# Reading a nanobody interface on a LacI family regulator

A helical proline, with acidic residues just before it and several arginines nearby, is the landmark of this site. It belongs to our target, a LacI family transcriptional regulator from Burkholderiales, and our binder is a nanobody. Every structure and binding outcome here is computed, and none has been measured.

Target sequence: MSEMFNPPHPGETLREDVLPSLGLQVGEVADQLGVSRVTFSRVLNGRAGISPEMALRLEKWLGEERGGSAAAWLAQQAAYDLWQARKASKGRIARVKRLKTAVNGEGLALTM

Starting binder: QVQLVESGGGLVQAGGSLRLSCAASGFTFSLNIFWWYRQAPGKEREWVAAISSGGRRTWYADSVKGRFTISRDNAKNTVYLQMNSLKPEDTAVYYCNVLVYSEEELFEDYWGQGTQVTVSA

Predicted starting complex, target first:
């Protein structure tokens, strides 16, 4: 199972794959989700991520036939965040040392 | 400022074709979804078609599926609606609608003035 290359922000999925077919204005969608237009707009633009609460709202709102579960939305968010973090943290992570132990490496790692 | 100008409407006989254009200005084509809507006299405005920002996905209302085609030319900032096999019930004012990200961190809907399509029996 390979990591997705440059996964889209879940807001892009909402904007490009979900919203266009609904025939609803952005304010109407925000109202149906029970959130402010600003809150929803920030998600659509990728300026805010999908929180667990938002994921539950989307799951309830769309149902299985129109969208994924809350877990699926959160998984997409996590994939996006991880990919962005790898880009932003390259130098800092490169400084992390490989695990070393006080014994000949194998003994400590194999004890419970 | 965002502006949408529809054109290409007119009078056509049933079975005929028209191509509507929506020329957009005042924003950069990047995250914009476009829709066509229509409103017949005495009726509520109804959704007709949608196109994704990249133009690779399109959606249609059941009443026009197979007869209408939405497309976009991002280089010209223009969206089109090709209407074939027109019927008298397609008579309406047709509106272009776009979702634009404002600098106030808010997606906002903008509408054109509309173009009249009249289909005679």
């Amino acid at each position: 199972m390979s990591e997705m290359f440059n996964p889209p922000h879940p807001g892009e999925t909402l904007r490009e794959d979900v919203l266009p077919s609904l025939g609803l204005q952005v304010g109407e969608v925000a109202d149906q989700l029970g959130v402010s237009r600003v809150t929803f707009s920030r998600v659509l633009n990728g300026r805010a991520g999908i929180s667990p609460e938002m994921a539950l709202r989307l799951e309830k709102w769309l149902g299985e036939e129109r969208g994924g579960s809350a877990a699926a939305w959160l998984a997409q968010q996590a994939a996006y965040d991880l990919w962005q973090a790898r880009k932003a943290s390259k130098g800092r992570i490169a400084r992390v040392k490989r695990l070393k132990t006080a014994v000949n490496g194998e003994g400590l790692a194999l004890t419970m | 400022q965002v502006q949408l100008v529809e054109s290409g409407g007119g009078l056509v006989q049933a079975g005929g074709s028209l191509r509507l254009s929506c020329a957009a200005s005042g924003f950069t084509f990047s995250l914009n979804i476009f829709w066509w809507y229509r409103q017949a006299p005495g009726k509520e405005r109804e959704w007709v078609a949608a196109i994704s920002s990249g133009g690779r996905r399109t959606w249609y209302a059941d009443s026009v599926k197979g007869r209408f085609t939405i497309s976009r030319d991002n280089a010209k900032n223009t969206v089109y609606l090709q209407m074939n096999s027109l019927k008298p019930e397609d008579t309406a004012v047709y509106y272009c609608n776009v979702l634009v990200y404002s600098e106030e961190e808010l997606f906002e809907d903008y509408w054109g003035q509309g173009t009249q399509v009249t289909v005679s029996a």

Numbering runs sequentially along each chain, not by an antibody scheme. At the start, the binder's I33, W35, A50 and W59 surround that proline, P20, while its CDR3 loop reaches the target's R37 to R47 stretch. Each variant is made from the baseline, the best design so far, and compared with it.

## CDR3 and the arginine patch

Problem: Is predicted binding enhanced by E to W at position 105?

Solution: No, it is greatly diminished. The binder's E105 forms salt bridges with target R42 and R47, whereas the variant cannot be placed reliably on the target. Losing a negative charge beside these arginines is a likely cause.

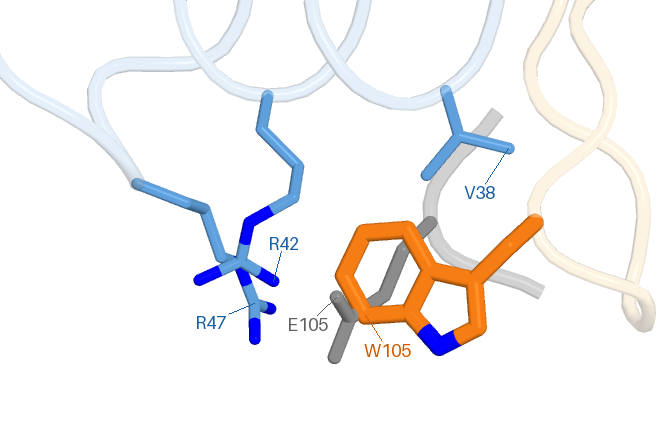
E to W at position 105, overlaid on the earlier pose near target V38, R42 and R47, with the old side chain gray, the new one orange and target residues blue. Dashes in these pictures mark polar contacts in a single prediction; the description keeps to bonds found in a majority of the models.

Problem: Which way does predicted affinity move with L to N at position 106?

Solution: Downward. The leucine rests against target R37 and V38, and with asparagine the binding position becomes uncertain. A polar amide may be poorly repaid for shedding water beside a valine.

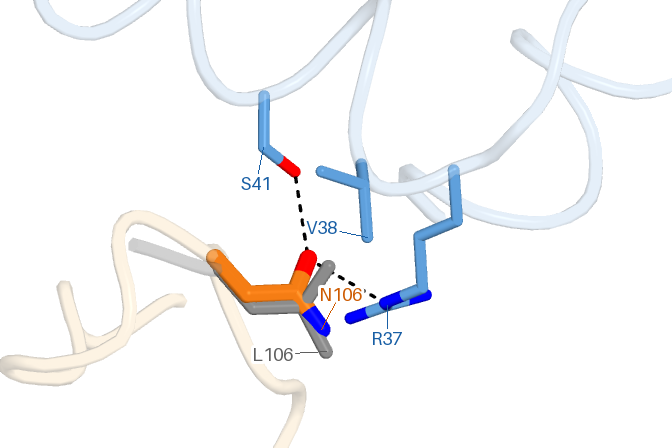
L to N at position 106, with target R37, V38 and S41.

Problem: Good or bad for binding: S to T at position 52 with N to Y at position 97?

Solution: Bad, by prediction. The binder's S52 only grazes target E16, as its N97 does target Q25, yet the variant yields no trustworthy complex. Added bulk may crowd the interface, but neither edit can be blamed alone.

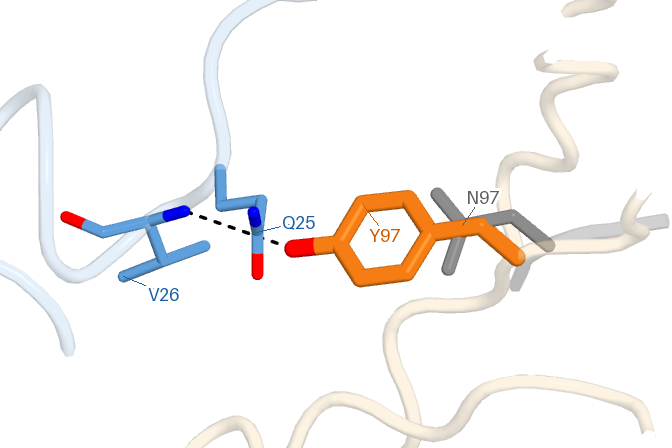
N to Y at position 97, with target Q25 and V26.

## The proline and its surroundings

Problem: Does W to Y at position 59 make a better binder than the baseline?

Solution: Yes, it is predicted to be far better, and it becomes the baseline. Tryptophan lies against target D17, P20 and S21. Tyrosine keeps P20 and S21 and adds a hydrogen bond to the backbone of target E16. Nearby, binder S52 gains packing and a hydrogen bond with E16, and binder I33 reaches target L19. A smaller ring bearing a hydroxyl plausibly lets this face settle more snugly.

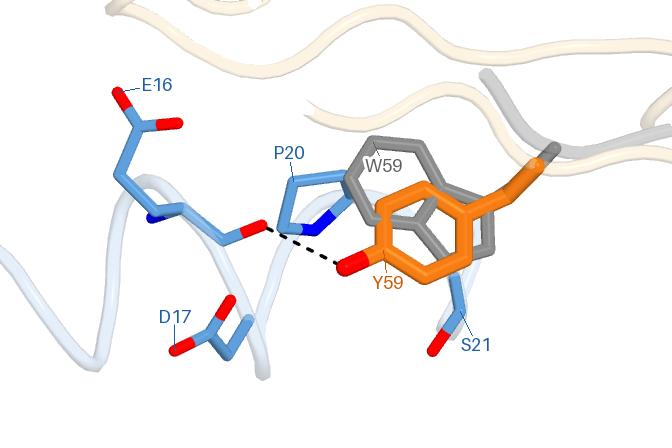
W to Y at position 59, with target E16, D17, P20 and S21.

Problem: Make the call on I to V at position 33: keep, cut or indifferent?

Solution: Cut; predicted binding worsens sharply. Isoleucine touches target R15, L19 and P20, while valine, a carbon shorter, retains only P20. Binder L31 also loses target R15, and binder S52 lets go of target E16. This particular baseline seems unable to spare those contacts.

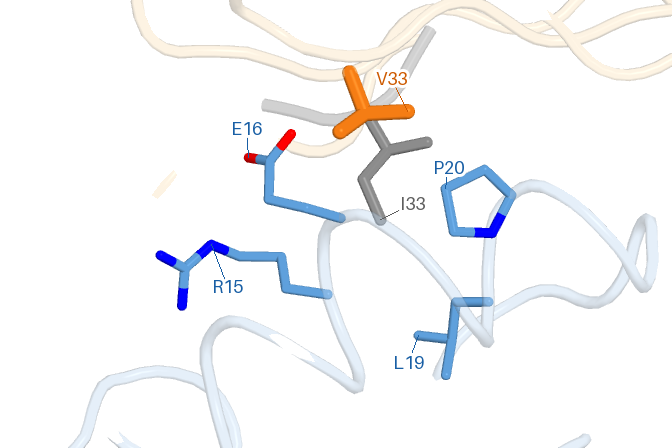
I to V at position 33, with target R15, E16, L19 and P20.

Problem: Does R to Y at position 57, together with Y to R at position 59, impair binding?

Solution: Yes, modelled binding is severely impaired. In the baseline, binder R57 forms a salt bridge with target D17, and binder Y59 engages target E16, P20 and S21. The swap leaves no dependable arrangement, suggesting that the placement of charge and ring matters.

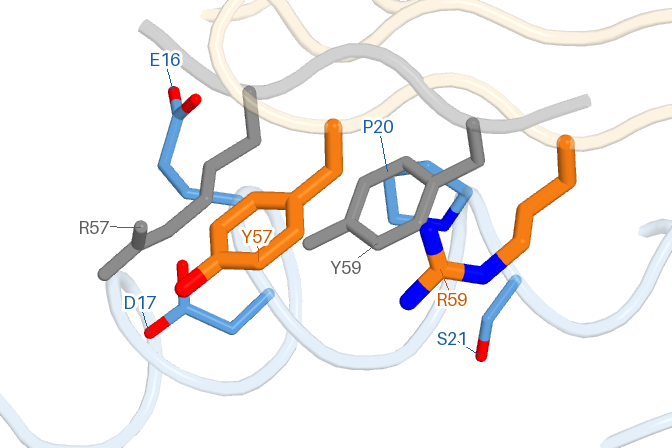
Y to R at position 59 and R to Y at position 57, with target E16, D17, P20 and S21.

Problem: Is binding enhanced by L to I at position 31?

Solution: No, the prediction is essentially unaltered. Leucine leans on target R15, while isoleucine merely brushes R15 and N45. Binder W111 also loses a hydrogen bond to target Q25, apparently at little cost.

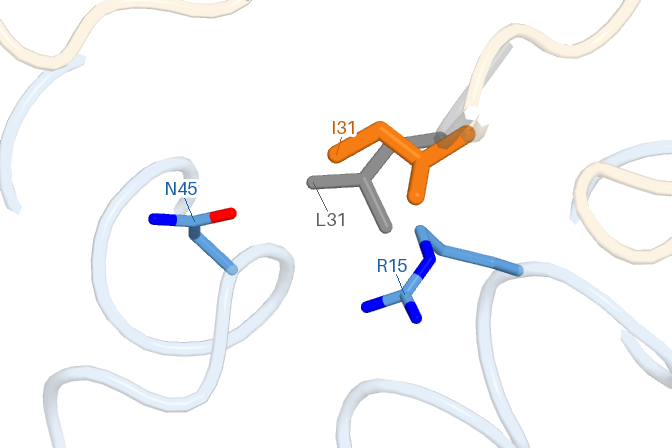
L to I at position 31, with target R15 and N45.

Problem: Where does computed affinity go with N to G at position 97?

Solution: Downward. In this baseline the asparagine hydrogen bonds to target Q25. Glycine makes no lasting contact, and binder W111 loses its bond to Q25 too. The previous variant tolerates that second loss, so the missing amide or glycine's flexibility is the likelier cause.

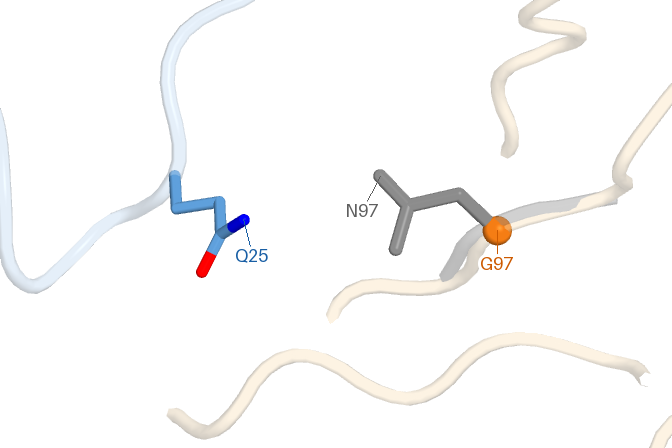
N to G at position 97, with target Q25.

Problem: Is Y to L at position 59 good or bad for binding?

Solution: Very bad, in the prediction. Tyrosine covers target P20 and S21 and bonds to the E16 backbone, while the leucine variant finds no convincing fit. Leucine has neither ring nor hydroxyl, and being hydrophobic appears insufficient.

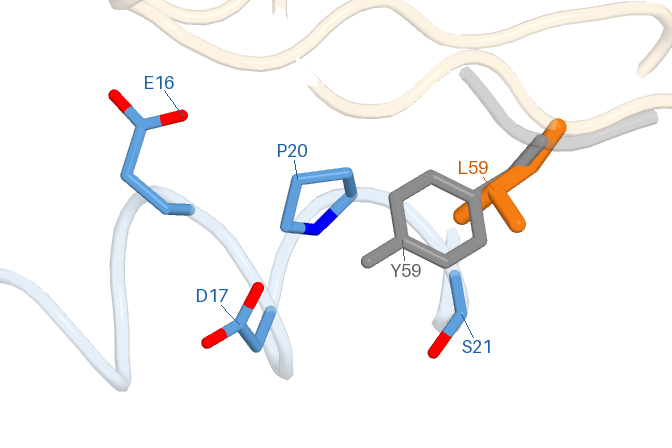
Y to L at position 59, with target E16, D17, P20 and S21.

## The nonpolar patch and its rim

Problem: With L to W at position 99 and L to A at position 106, do we have a better binder than the baseline?

Solution: Yes, it is the better predicted binder, and both edits carry forward. At 99, leucine meets only target V26, whereas tryptophan spreads across L19, Q25, V26, V29 and L44. At 106, alanine largely withdraws from target R37 and V38. Binder E108 gains a salt bridge with R37, though binder Y101 loses its hydrogen bond to target N45. The broad ring covering nonpolar surface is an appealing explanation, but neither edit is tested alone.

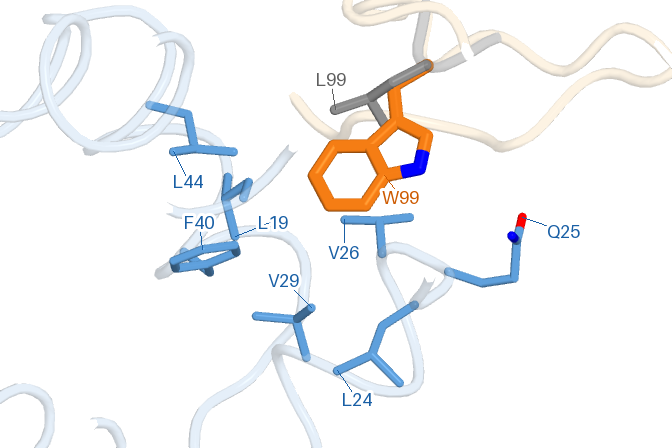
L to W at position 99, with target L19, L24, Q25, V26, V29, F40 and L44.

Problem: Keep, cut or indifferent: S to H at position 52 with Y to T at position 101?

Solution: Cut; computed binding is much worse. Histidine preserves serine's packing and hydrogen bond with target E16. Threonine gives up tyrosine's packing against target S41 and N45, scarcely reaching the latter. Binder Y37 and S53 also lose hydrogen bonds to target G23 and R15, respectively. Either edit could be responsible.

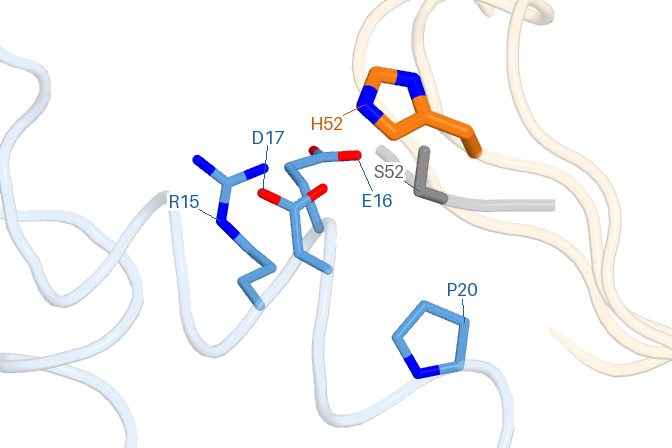
S to H at position 52, with target R15, E16, D17 and P20.

Problem: Does F to Y at position 107 impair binding?

Solution: No, predicted binding is left intact. Both residues sit against target V26, S41 and L44 and bond to S41 through their backbone. The hydroxyl seems to add nothing, and the baseline keeps phenylalanine.

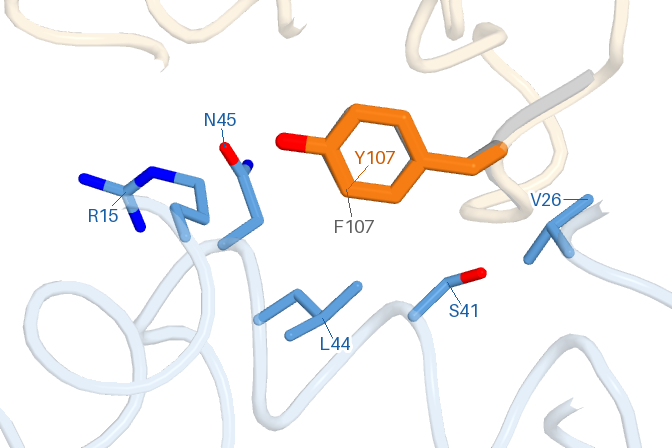
F to Y at position 107, with target R15, V26, S41, L44 and N45.

## The CDR1 and CDR2 face

Problem: Does E in place of I at position 33 enhance binding?

Solution: No, expected binding is greatly diminished. Isoleucine contacts target R15, L19 and P20, and with glutamate the complex becomes uncertain. Burying a charge against leucine and proline, near the target's acidic E16, is probably costly.

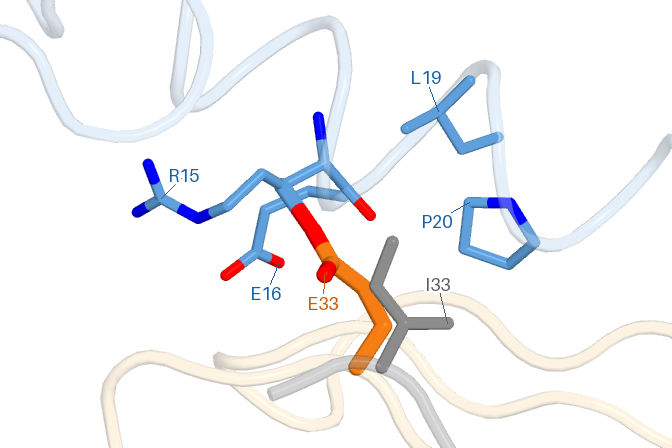
I to E at position 33, with target R15, E16, L19 and P20.

Problem: In which direction does Y to K at position 59 move modelled affinity?

Solution: Steeply downward. Tyrosine's contacts with target E16, P20 and S21 give way to an unreliable placement. A positive charge might look attractive near acidic residues, but a flexible lysine apparently cannot replace the ring.

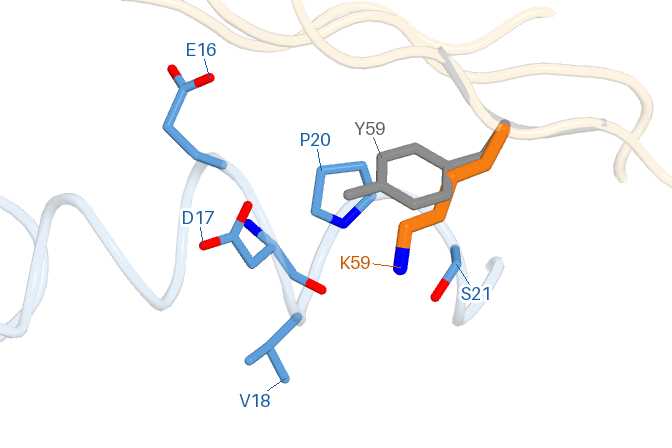
Y to K at position 59, overlaid on the earlier pose, with target E16, D17, V18, P20 and S21.

Problem: On the present baseline, is L to I at position 31 good or bad?

Solution: Neither, for predicted binding, so leucine stays. This time leucine only skims target R15 and N45, while isoleucine packs against R15. That contact seems to come and go with little consequence.

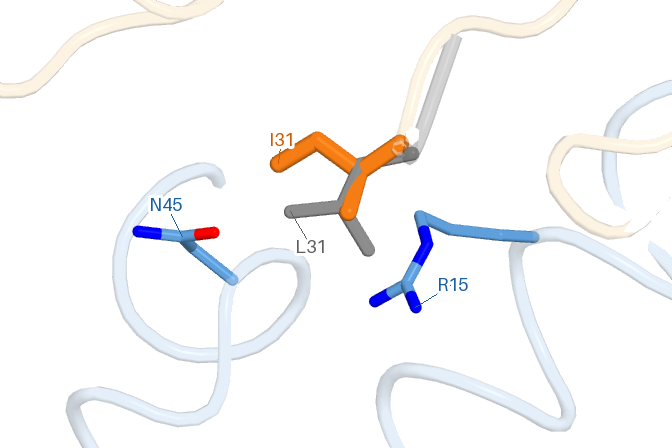
L to I at position 31, with target R15 and N45.

Problem: Does I to V at position 33 make a better binder than the present baseline?

Solution: Yes, it is predicted to be better, and it becomes the baseline. As before, valine keeps target P20 but loses R15 and L19, and binder S52 releases target E16. Now, however, binder F107 gains a backbone hydrogen bond to target R37 and packing against N45. The same edit was very harmful before positions 99 and 106 changed. Perhaps the remodelled CDR3 favors a seating that the smaller residue permits.

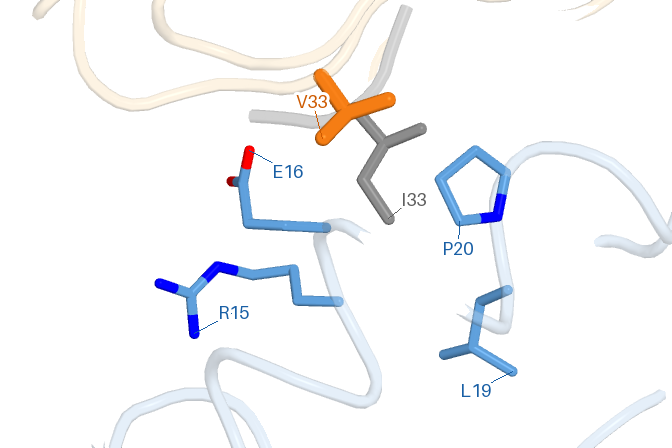
I to V at position 33, with target R15, E16, L19 and P20.

## The target helix beneath CDR3

Problem: What is your call on F to W at position 107: keep, cut or indifferent?

Solution: Cut; predicted binding falls a long way. Tryptophan retains target R15, S41 and L44 but loses V26, N45 and the backbone bond to R37. Binder Y101 also leaves S41. Since tyrosine was tolerated, the wider double ring is probably the difficulty.

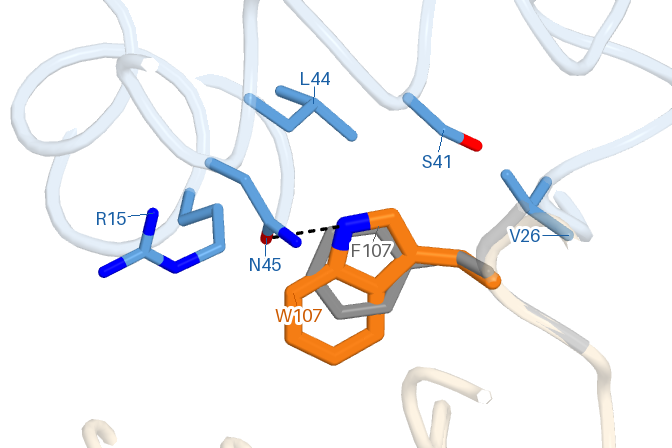
F to W at position 107, with target R15, V26, S41, L44 and N45.

Problem: Is binding impaired by S to G at position 52 with A to P at position 106?

Solution: Yes, heavily, according to the prediction. Position 52 hardly meets target E16 either way. Proline adds target V38 to alanine's contact with R37, but binder E105 loses its salt bridge to target R42. Proline may constrain CDR3, or glycine may loosen CDR2; this variant cannot separate the two.

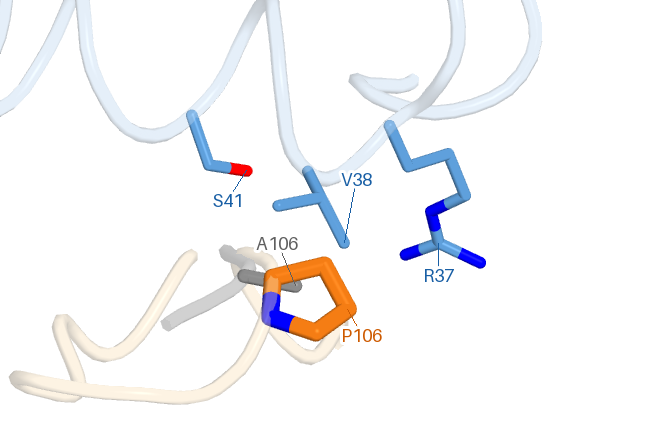
A to P at position 106, with target R37, V38 and S41.

Problem: Is binding enhanced by R to S at position 57 with Y to R at position 101?

Solution: No, computed binding is diminished. Serine forfeits the salt bridge with target D17. At 101, arginine keeps target N45, loses S41 and brings positive charge close to target R47. Both changes look electrostatically unfavorable, though their shares are unknown.

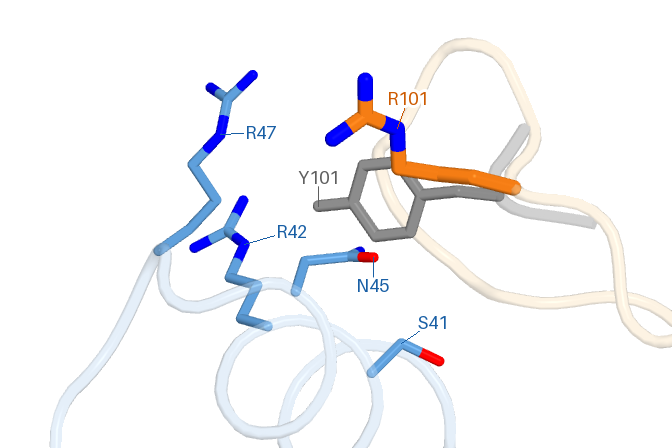
Y to R at position 101, with target S41, R42, N45 and R47.

## The whole interface

The best design carries I to V at position 33, W to Y at position 59, L to W at position 99 and L to A at position 106. Its interface is modelled with confidence, and it is predicted to bind far better than the start.

Final binder: QVQLVESGGGLVQAGGSLRLSCAASGFTFSLNVFWWYRQAPGKEREWVAAISSGGRRTYYADSVKGRFTISRDNAKNTVYLQMNSLKPEDTAVYYCNVWVYSEEEAFEDYWGQGTQVTVSA

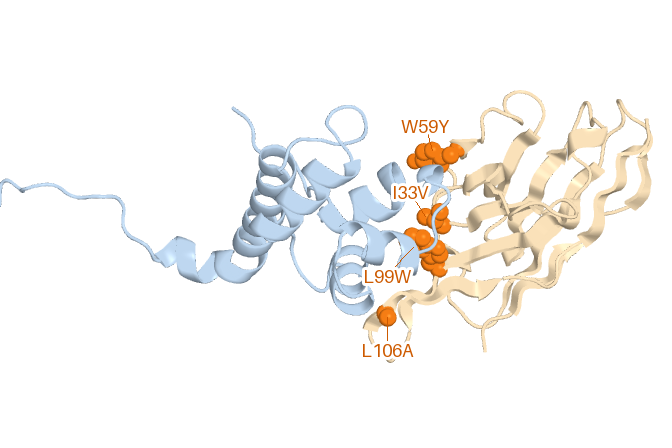
The final complex, with the target pale blue, the binder pale orange and side chains that differ from the start as orange spheres.

So what does this target want? Around its P20, the predictions favor nonpolar cover from binder V33, W35 and A50, plus a tyrosine at 59 that both packs and bonds to the target backbone. Across target L19, V26 and L44, they favor tryptophan at 99, tested only alongside the edit at 106, with a single aromatic ring nearby at 107. Valine beats isoleucine at 33 only once binder W99 and A106 are present.

At the polar margins, the favored design pairs binder R57 with target D17, binder E105 and E108 with target R42 and R37, and binder N97 with target Q25, while binder Y101 covers target S41 and N45. Position 31 accepts leucine or isoleucine. The predictions argue against glutamate at 33, leucine or lysine at 59, glycine at 97, asparagine at 106 and tryptophan at 105 or 107. Less certainly, because they come in paired edits, they also discourage proline at 106 and a positive charge at 101, facing the target's arginines.